# Fitting a minibinder to the helical face of ribosomal protein uL29

The binder covers a helical surface on large ribosomal subunit protein uL29 from Candidatus Bathyarchaeota. Arginines and lysines line much of this face, with small, aliphatic and polar side chains between them. All structures and binding effects described here are computed, with no experimental measurements behind them.

Target sequence: MPILRLKDIRGMSTEERAKKVSDLRTELARLKTMVRAGGAVENPARIRDLRKTIAQLLTIENEDKLGIRKTEEKPAKKSGKKEKKTK

Starting binder, 92 residues: DRERYDEMDEELIEEFIEDMKDRAEYGKDRVESADDDDDDELDRLARNFLVTKEQLQEYAEGLHERRGLDPKMVEEVLEEFDEAFEEIRKKR

Co-folded model of the target and the binder:
Amino acid sequence: MPILRLKDIRGMSTEERAKKVSDLRTELARLKTMVRAGGAVENPARIRDLRKTIAQLLTIENEDKLGIRKTEEKPAKKSGKKEKKTK
Amino acid sequence: DRERYDEMDEELIEEFIEDMKDRAEYGKDRVESADDDDDDELDRLARNFLVTKEQLQEYAEGLHERRGLDPKMVEEVLEEFDEAFEEIRKKR
Repeated sequence: MPILRLKDIRGMSTEERAKKVSDLRTELARLKTMVRAGGAVENPARIRDLRKTIAQLLTIENEDKLGIRKTEEKPAKKSGKKEKKTK
Repeated sequence: DRERYDEMDEELIEEFIEDMKDRAEYGKDRVESADDDDDDELDRLARNFLVTKEQLQEYAEGLHERRGLDPKMVEEVLEEFDEAFEEIRKKR
């Protein structure tokens, strides 16, 4: 299972995503320091998992900022609502 | 400590470059998973790639200006975004 599901990431606010990225980067830095000091990292794949999750968060945040976010799934019902004042 | 300071700057730059590389990889996975006729998804990905590539280019220019770093250090990542863009063109 990935650390976060894409659906959950899409539902986060910008603030929530930034907080999660900050938390993940802190953990990543801690793991990198442990490896540099010769400490045992029992799950070497965790560093990649953290990097992948950060990449997802940043990508979705960029989509949201550009107004290209896929959350339009709920607004799909809005197609009838968004008919402009053609009258 | 100046030596520690220099090492920290390089680490931050490497972190940023790796972030961009990871985002390119994720983006390529989304292109591969997208249906060929899902124009909305492909358009979202294409816009995301373009904007992210511009951010990377601006970052690299800033580093060159401040630290004299060679912009070629981001060139590999820029090529990955170009590859992702070409995959979208092939699907369309």

In the starting model, the binder's first helix sets E18 and D22 against target R51, and D19 against target R25. Binder R23 lies across target A55 and L58, Y26 rests on target Q56 and T59, and R30 pairs with target E63. From the second helix, N48 and T52 hydrogen-bond to target N62, and V51 touches target L66.

Each variant is made from the incumbent, the best design so far, and compared with it. Changes always refer to the binder.

## Variant 1

E11Q, E18D, D22N and R23Y together come out far behind in the prediction. No reliable complex emerges, so only the old contacts can be read. E18 and D22 both form salt bridges with target R51; the variant shortens one and neutralizes the other, while putting a bulky ring where R23 meets target A55 and L58. Any of these could be costly. E11 lies off the interface.

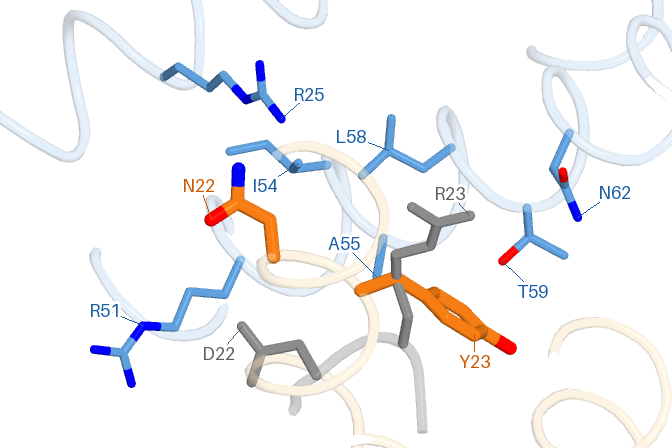
R23Y and D22N near target R51, A55 and L58, with old side chains gray, new ones orange and target residues blue. These views use one predicted model apiece and draw its polar contacts as dashes; the description keeps to bonds found in a majority of the models.

## Variant 2

With D22A, Y26A, R44Y and V51A, the predicted effect is strongly negative, and the binder's placement is uncertain. The alanines remove the carboxylate facing target R51, the ring covering target Q56 and T59, and part of the side chain touching target L66. Stripping both helices at once plausibly leaves too little grip. R44 has no stable contact to lose.

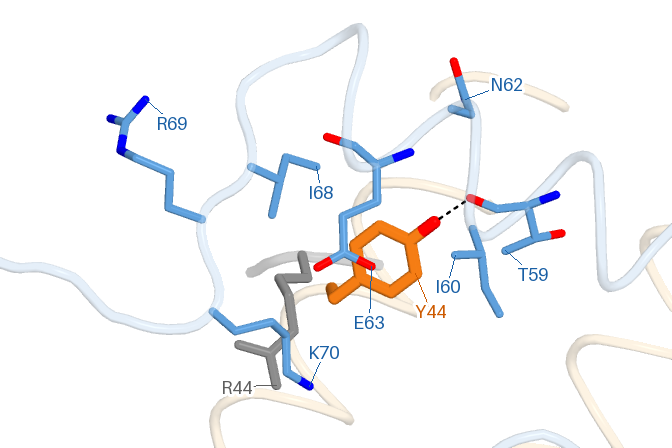
R44Y near target E63, I68 and K70.

## Variant 3

E11A, R23M, V51S and Y59F give a better predicted binder. M23 keeps arginine's contacts with target A55 and L58 and adds T59; a flexible, uncharged chain seems suited to this largely nonpolar patch. S51 stays against target L66 and gains a hydrogen bond to target N62. Nearby, binder D19 reaches target L58 and binder Q55 also bonds to N62. Positions 11 and 59 remain off the interface. The credit cannot be divided, and all four changes carry forward.

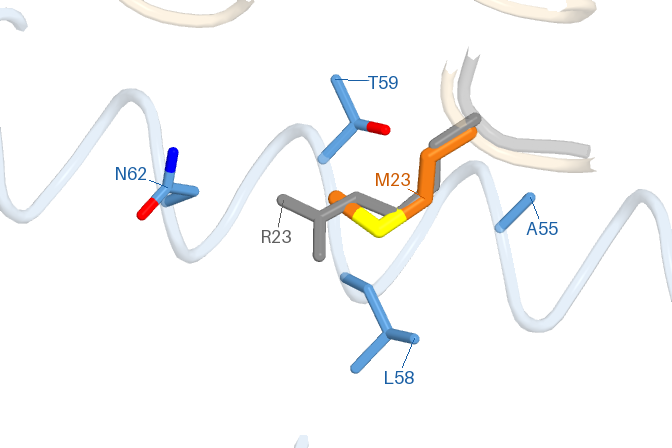
R23M beside target A55, L58 and T59.

## Variant 4

The pair E15Q and D29E is computed to be favorable. Q15 gives up a salt bridge with target R25 but still lies against it. At position 29, where aspartate makes no lasting contact, the longer glutamate forms a salt bridge with target K52, so reach may be what helps. Binder R44 and R47 also settle against target K70 and I68, respectively. This variant becomes the incumbent.

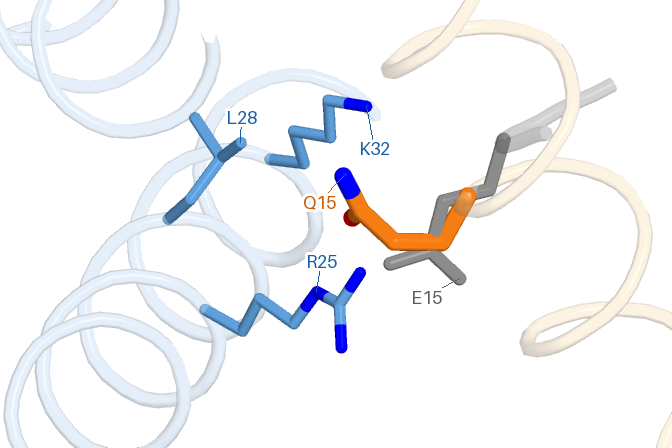
E15Q beside target R25, L28 and K32.

## Variant 5

Combining E18D, R47K, N48A and S51A yields a poorer predicted binder. E18 bridges target K32 and R51, whereas the shorter aspartate holds neither. A48 touches target E63 but cannot reproduce asparagine's hydrogen bonds to target N62 and the T59 backbone. K47 leaves target I68 and only grazes L66, a contact that A51 retains. Binder R44 shifts from target I68 and K70 toward the like-charged R10. A new salt bridge from binder E41 to R10 apparently does not compensate.

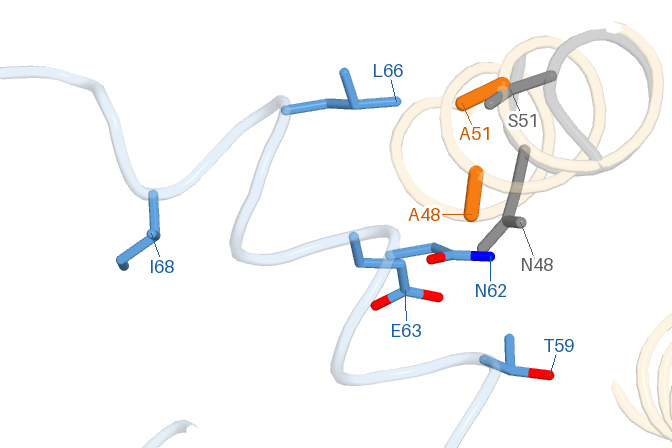
N48A and S51A near target T59, N62, E63 and L66.

## Variant 6

Q15M, R30L, R47Y and N48I come out behind in the prediction. M15 and Y47 preserve the contacts with target R25 and I68, and binder Y26 gains one with target A55. The losses are polar. L30 gives up the salt bridge to target E63, although it also removes a positive charge near target R10. I48 leans on E63 without asparagine's hydrogen bonds. Nonpolar side chains seem a poor exchange for these pairings.

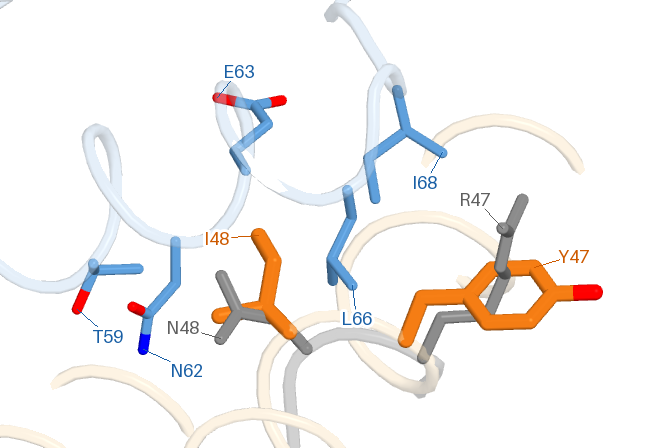
N48I and R47Y near target N62, E63 and I68.

## Variant 7

The predicted effect of G27N with R47L is negative. N27 adds a hydrogen bond to target T59 where glycine has no contact, and L47 touches target I68 as arginine does. These contacts do not explain the setback.

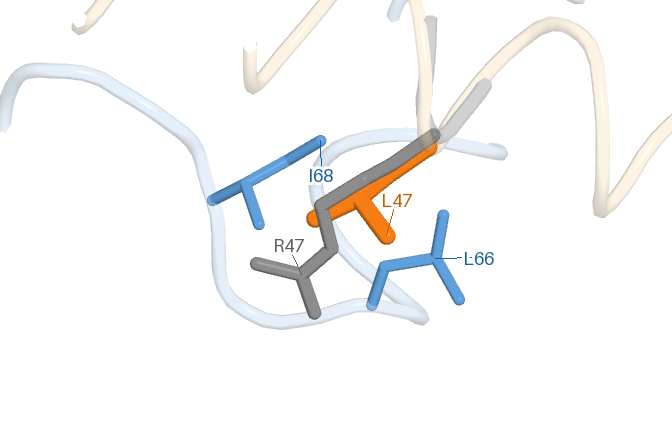
R47L beside target L66 and I68.

## Variant 8

E14L, E29P, R47L and N48T are computed to be highly unfavorable, and the model finds no dependable arrangement. Proline removes the charge that pairs with target K52 and probably disturbs the first helix, since it lacks a backbone NH. Threonine may be too short for N48's bonds to target T59 and N62. R47L alters the side chain at target I68, while position 14 has no partner in the incumbent.

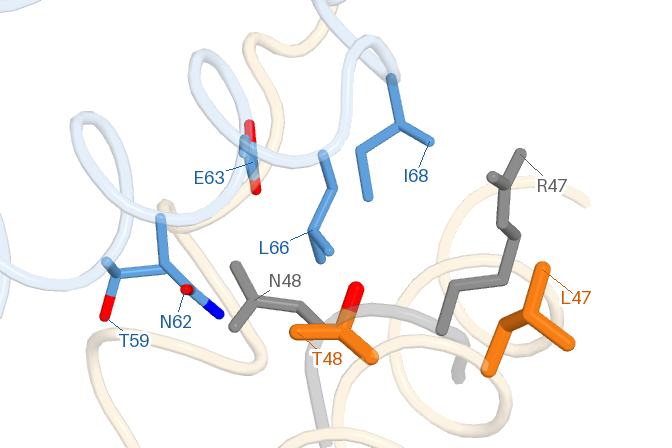
N48T and R47L overlaid on the earlier design's pose, near target T59, N62 and I68.

## Variant 9

E18F, Y26L, E29R and R30M make a much poorer predicted binder. Its position is unresolved, but the changes remove the charges that pair with target K32, R51, K52 and E63. R29 could also repel target K52, and L26 offers no ring to cover target Q56 and T59. No single cause can be picked out.

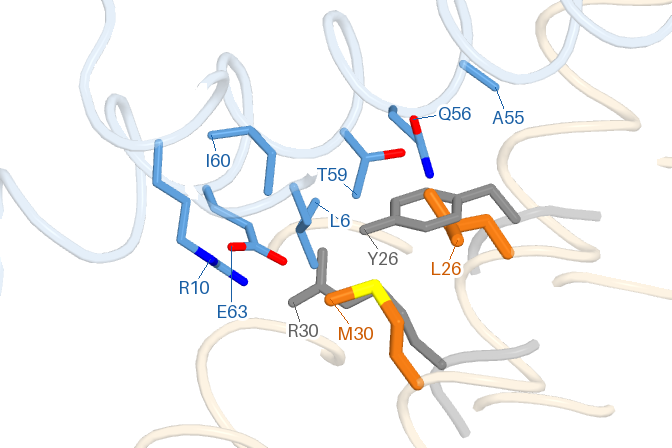
Y26L and R30M near target R10, Q56, T59 and E63.

## Variant 10

D1S, E10D, R47L and F85E come out ahead in the prediction. Only position 47 touches the target, with leucine replacing arginine against I68. That is a reasonable nonpolar match, but the same change appears in variants 7 and 8, so it does not ensure a gain. The other changes lie off the interface, and the contacts leave the improvement unexplained. All four are kept.

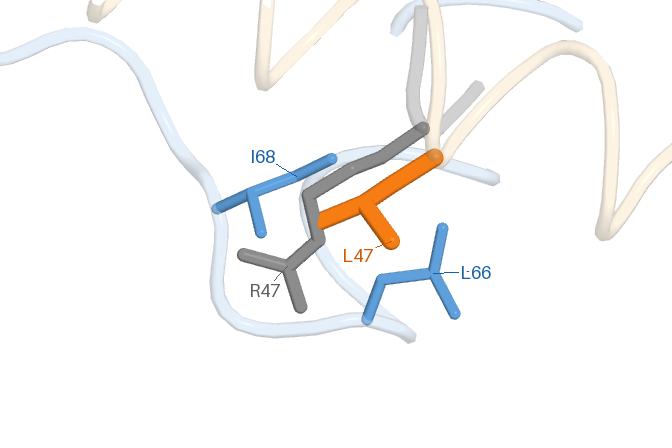
R47L next to target L66 and I68.

## Variant 11

For D22E, Y26L, E29L and R44K, the predicted effect is sharply negative. No trustworthy complex is obtained. E22 retains its charge, though its extra length may misalign it with target R51. L26 again removes the ring over target Q56 and T59, L29 cannot pair with target K52, and K44 alters the chain lying along target I68 and K70.

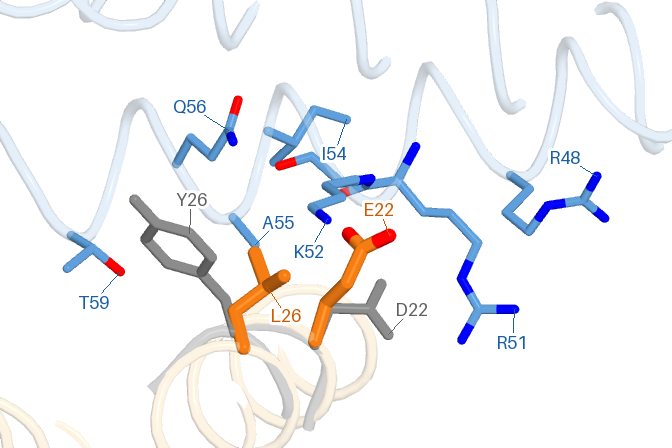
Y26L and D22E overlaid on the earlier design's pose, near target R51, Q56 and T59.

## Variant 12

D6R with S51L produces a better predicted binder. Serine hydrogen-bonds to target N62 and touches L66; leucine trades that bond for broader contact across target N62, K65 and L66. Binder N48 also loses its bond to N62, and binder R44 and L47 leave target I68. Filling the space at position 51 plausibly outweighs these losses, although R6, off the interface, may contribute. Both changes enter the incumbent.

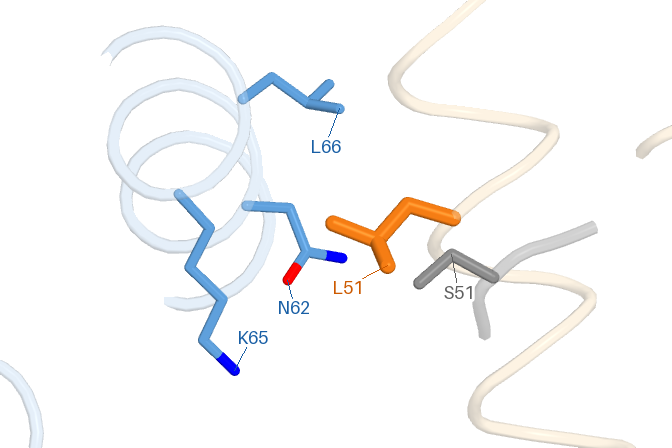
S51L against target N62, K65 and L66.

## Variant 13

Q15E and E29Y fall far behind in the prediction. E15 restores the salt bridge with target R25, while Y29 loses the one with target K52 and finds no replacement. Together with variant 4, this suggests that the K52 pairing is the more valuable, though neither change is tested alone.

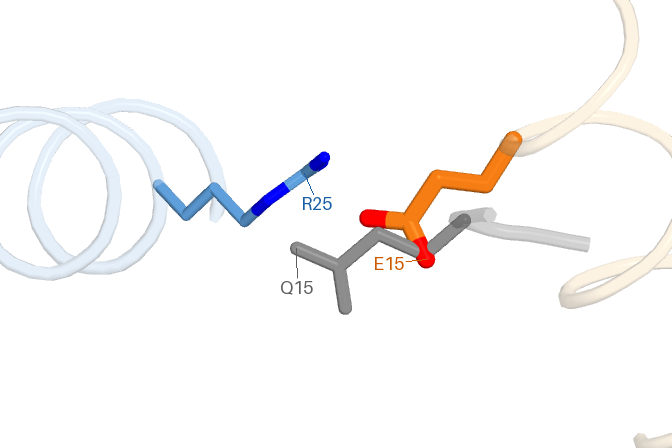
Q15E beside target R25.

## Variant 14

D9S with M23R is computed to be very unfavorable. Arginine still lies on target A55 and L58 but misses T59. The second helix is affected too, as binder L51, T52 and Q55 all lose touch with target N62. Since position 9 makes no contact in either form, M23R is the likelier cause: methionine may help seat both helices.

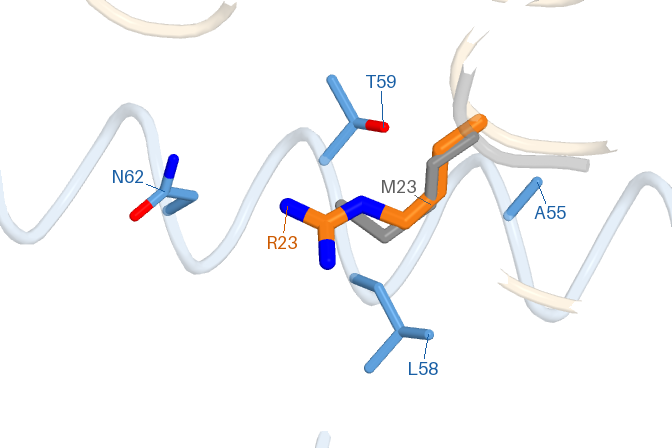
M23R near target A55, L58, T59 and N62.

## Variant 15

D22I and D39H give a far poorer predicted binder. I22 touches target R51, I54 and A55 but cannot form aspartate's salt bridge to R51. Binder E25 picks up that pairing, and binder Y26 and R44 gain contacts. However, binder E18 no longer lies closely against R51, and M23 slips off target A55 and T59. With position 39 off the interface, the likely reading is that a branched nonpolar residue at 22 unsettles its neighbors.

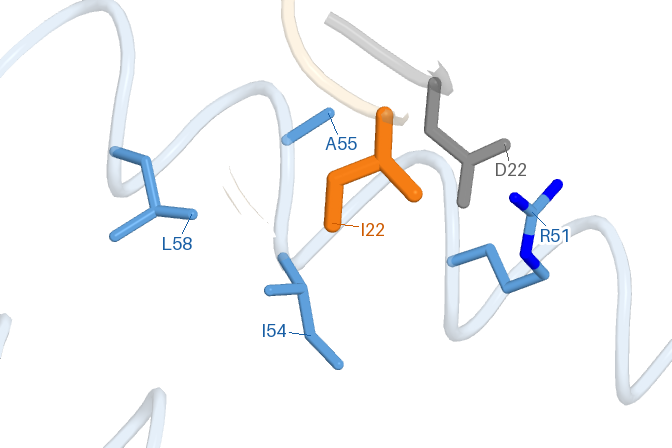
D22I beside target R51, I54 and A55.

## Variant 16

The predicted effect of Q15E, D40E, L47I and Q55L is heavily negative. This time E15 leaves target R25 and only brushes target A29 and K32. I47 weakens leucine's contact with target L66, and L55 loses glutamine's hydrogen bond to target N62. Position 40 remains out of contact. Both helices seem to loosen.

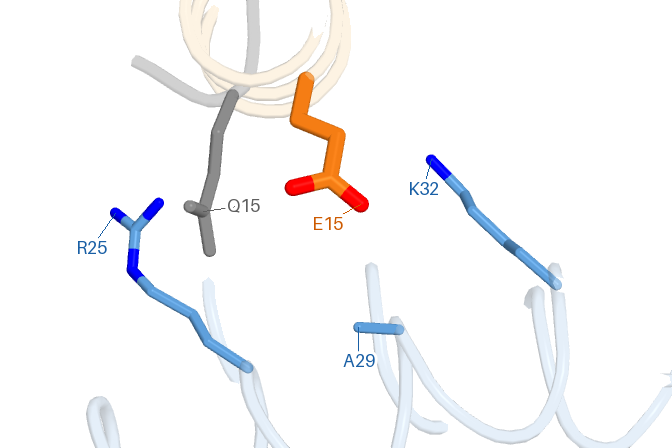
Q15E near target R25, A29 and K32.

## Variant 17

Y26F, R30Q, D40A and R44E leave predicted binding essentially level. F26 keeps the contacts with target Q56 and T59 and adds L6, suggesting that the hydroxyl is dispensable. Q30 gives up the salt bridge to target E63, escapes the like charge of target R10 and only skims T59. E44 exchanges contact with E63 for a salt bridge to target K70, and position 40 stays uninvolved. Gains and losses may cancel, and the incumbent stands.

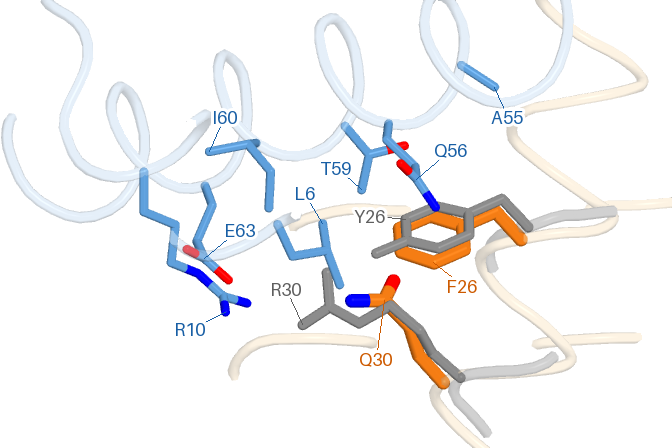
Y26F and R30Q near target L6, R10, Q56, T59 and E63.

## The final design

The best design is variant 12, which carries forward the changes from variants 3, 4 and 10, with leucine superseding serine at position 51. It is a far better predicted binder than the start, and its interface is modelled with confidence.

Final binder: SRERYREMDDALIEQFIEDMKDMAEYGKERVESADDDDDDELDRLALNFLLTKEQLQEFAEGLHERRGLDPKMVEEVLEEFDEAEEEIRKKR

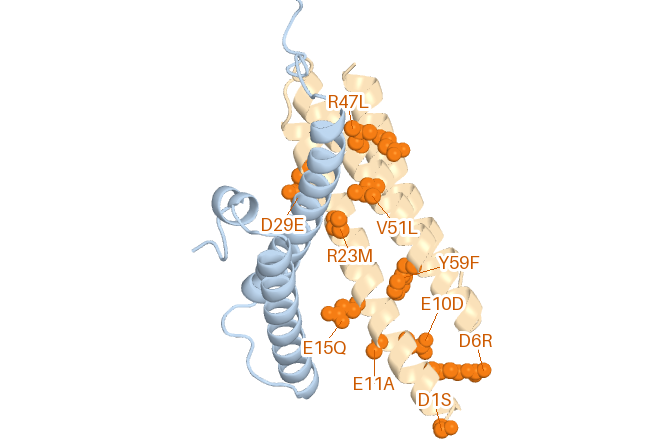
The final complex, with the target pale blue, the binder pale orange and side chains that differ from the start as orange spheres.

## What this target wants

On the binder's first helix, the predictions favor acids of the right length facing the target's basic residues: E18 for K32 and R51, D19 for R25, D22 for R51, and E29 for K52. Neutral Q15 is sufficient beside target R25. Between the charges, they favor methionine at binder position 23 over target A55, L58 and T59, and an aromatic ring at 26 over target Q56 and T59. Binder R30 pairs with target E63 but appears replaceable in some combinations.

On the second helix, the predictions favor leucines at binder positions 47 and 51 around target L66. Polar side chains complete the fit, with binder N48 bonding to the target's T59 backbone, and T52 and Q55 to target N62.

The predictions disfavor variants that shorten or remove the acid at 18, replace D22 or E29, restore arginine at 23, remove the ring at 26, or strip the amides from 48 and 55. Every variant combines several changes, so these preferences are inferences. A new hydrogen bond or salt bridge does not by itself signal a predicted gain, especially when neighboring contacts are lost.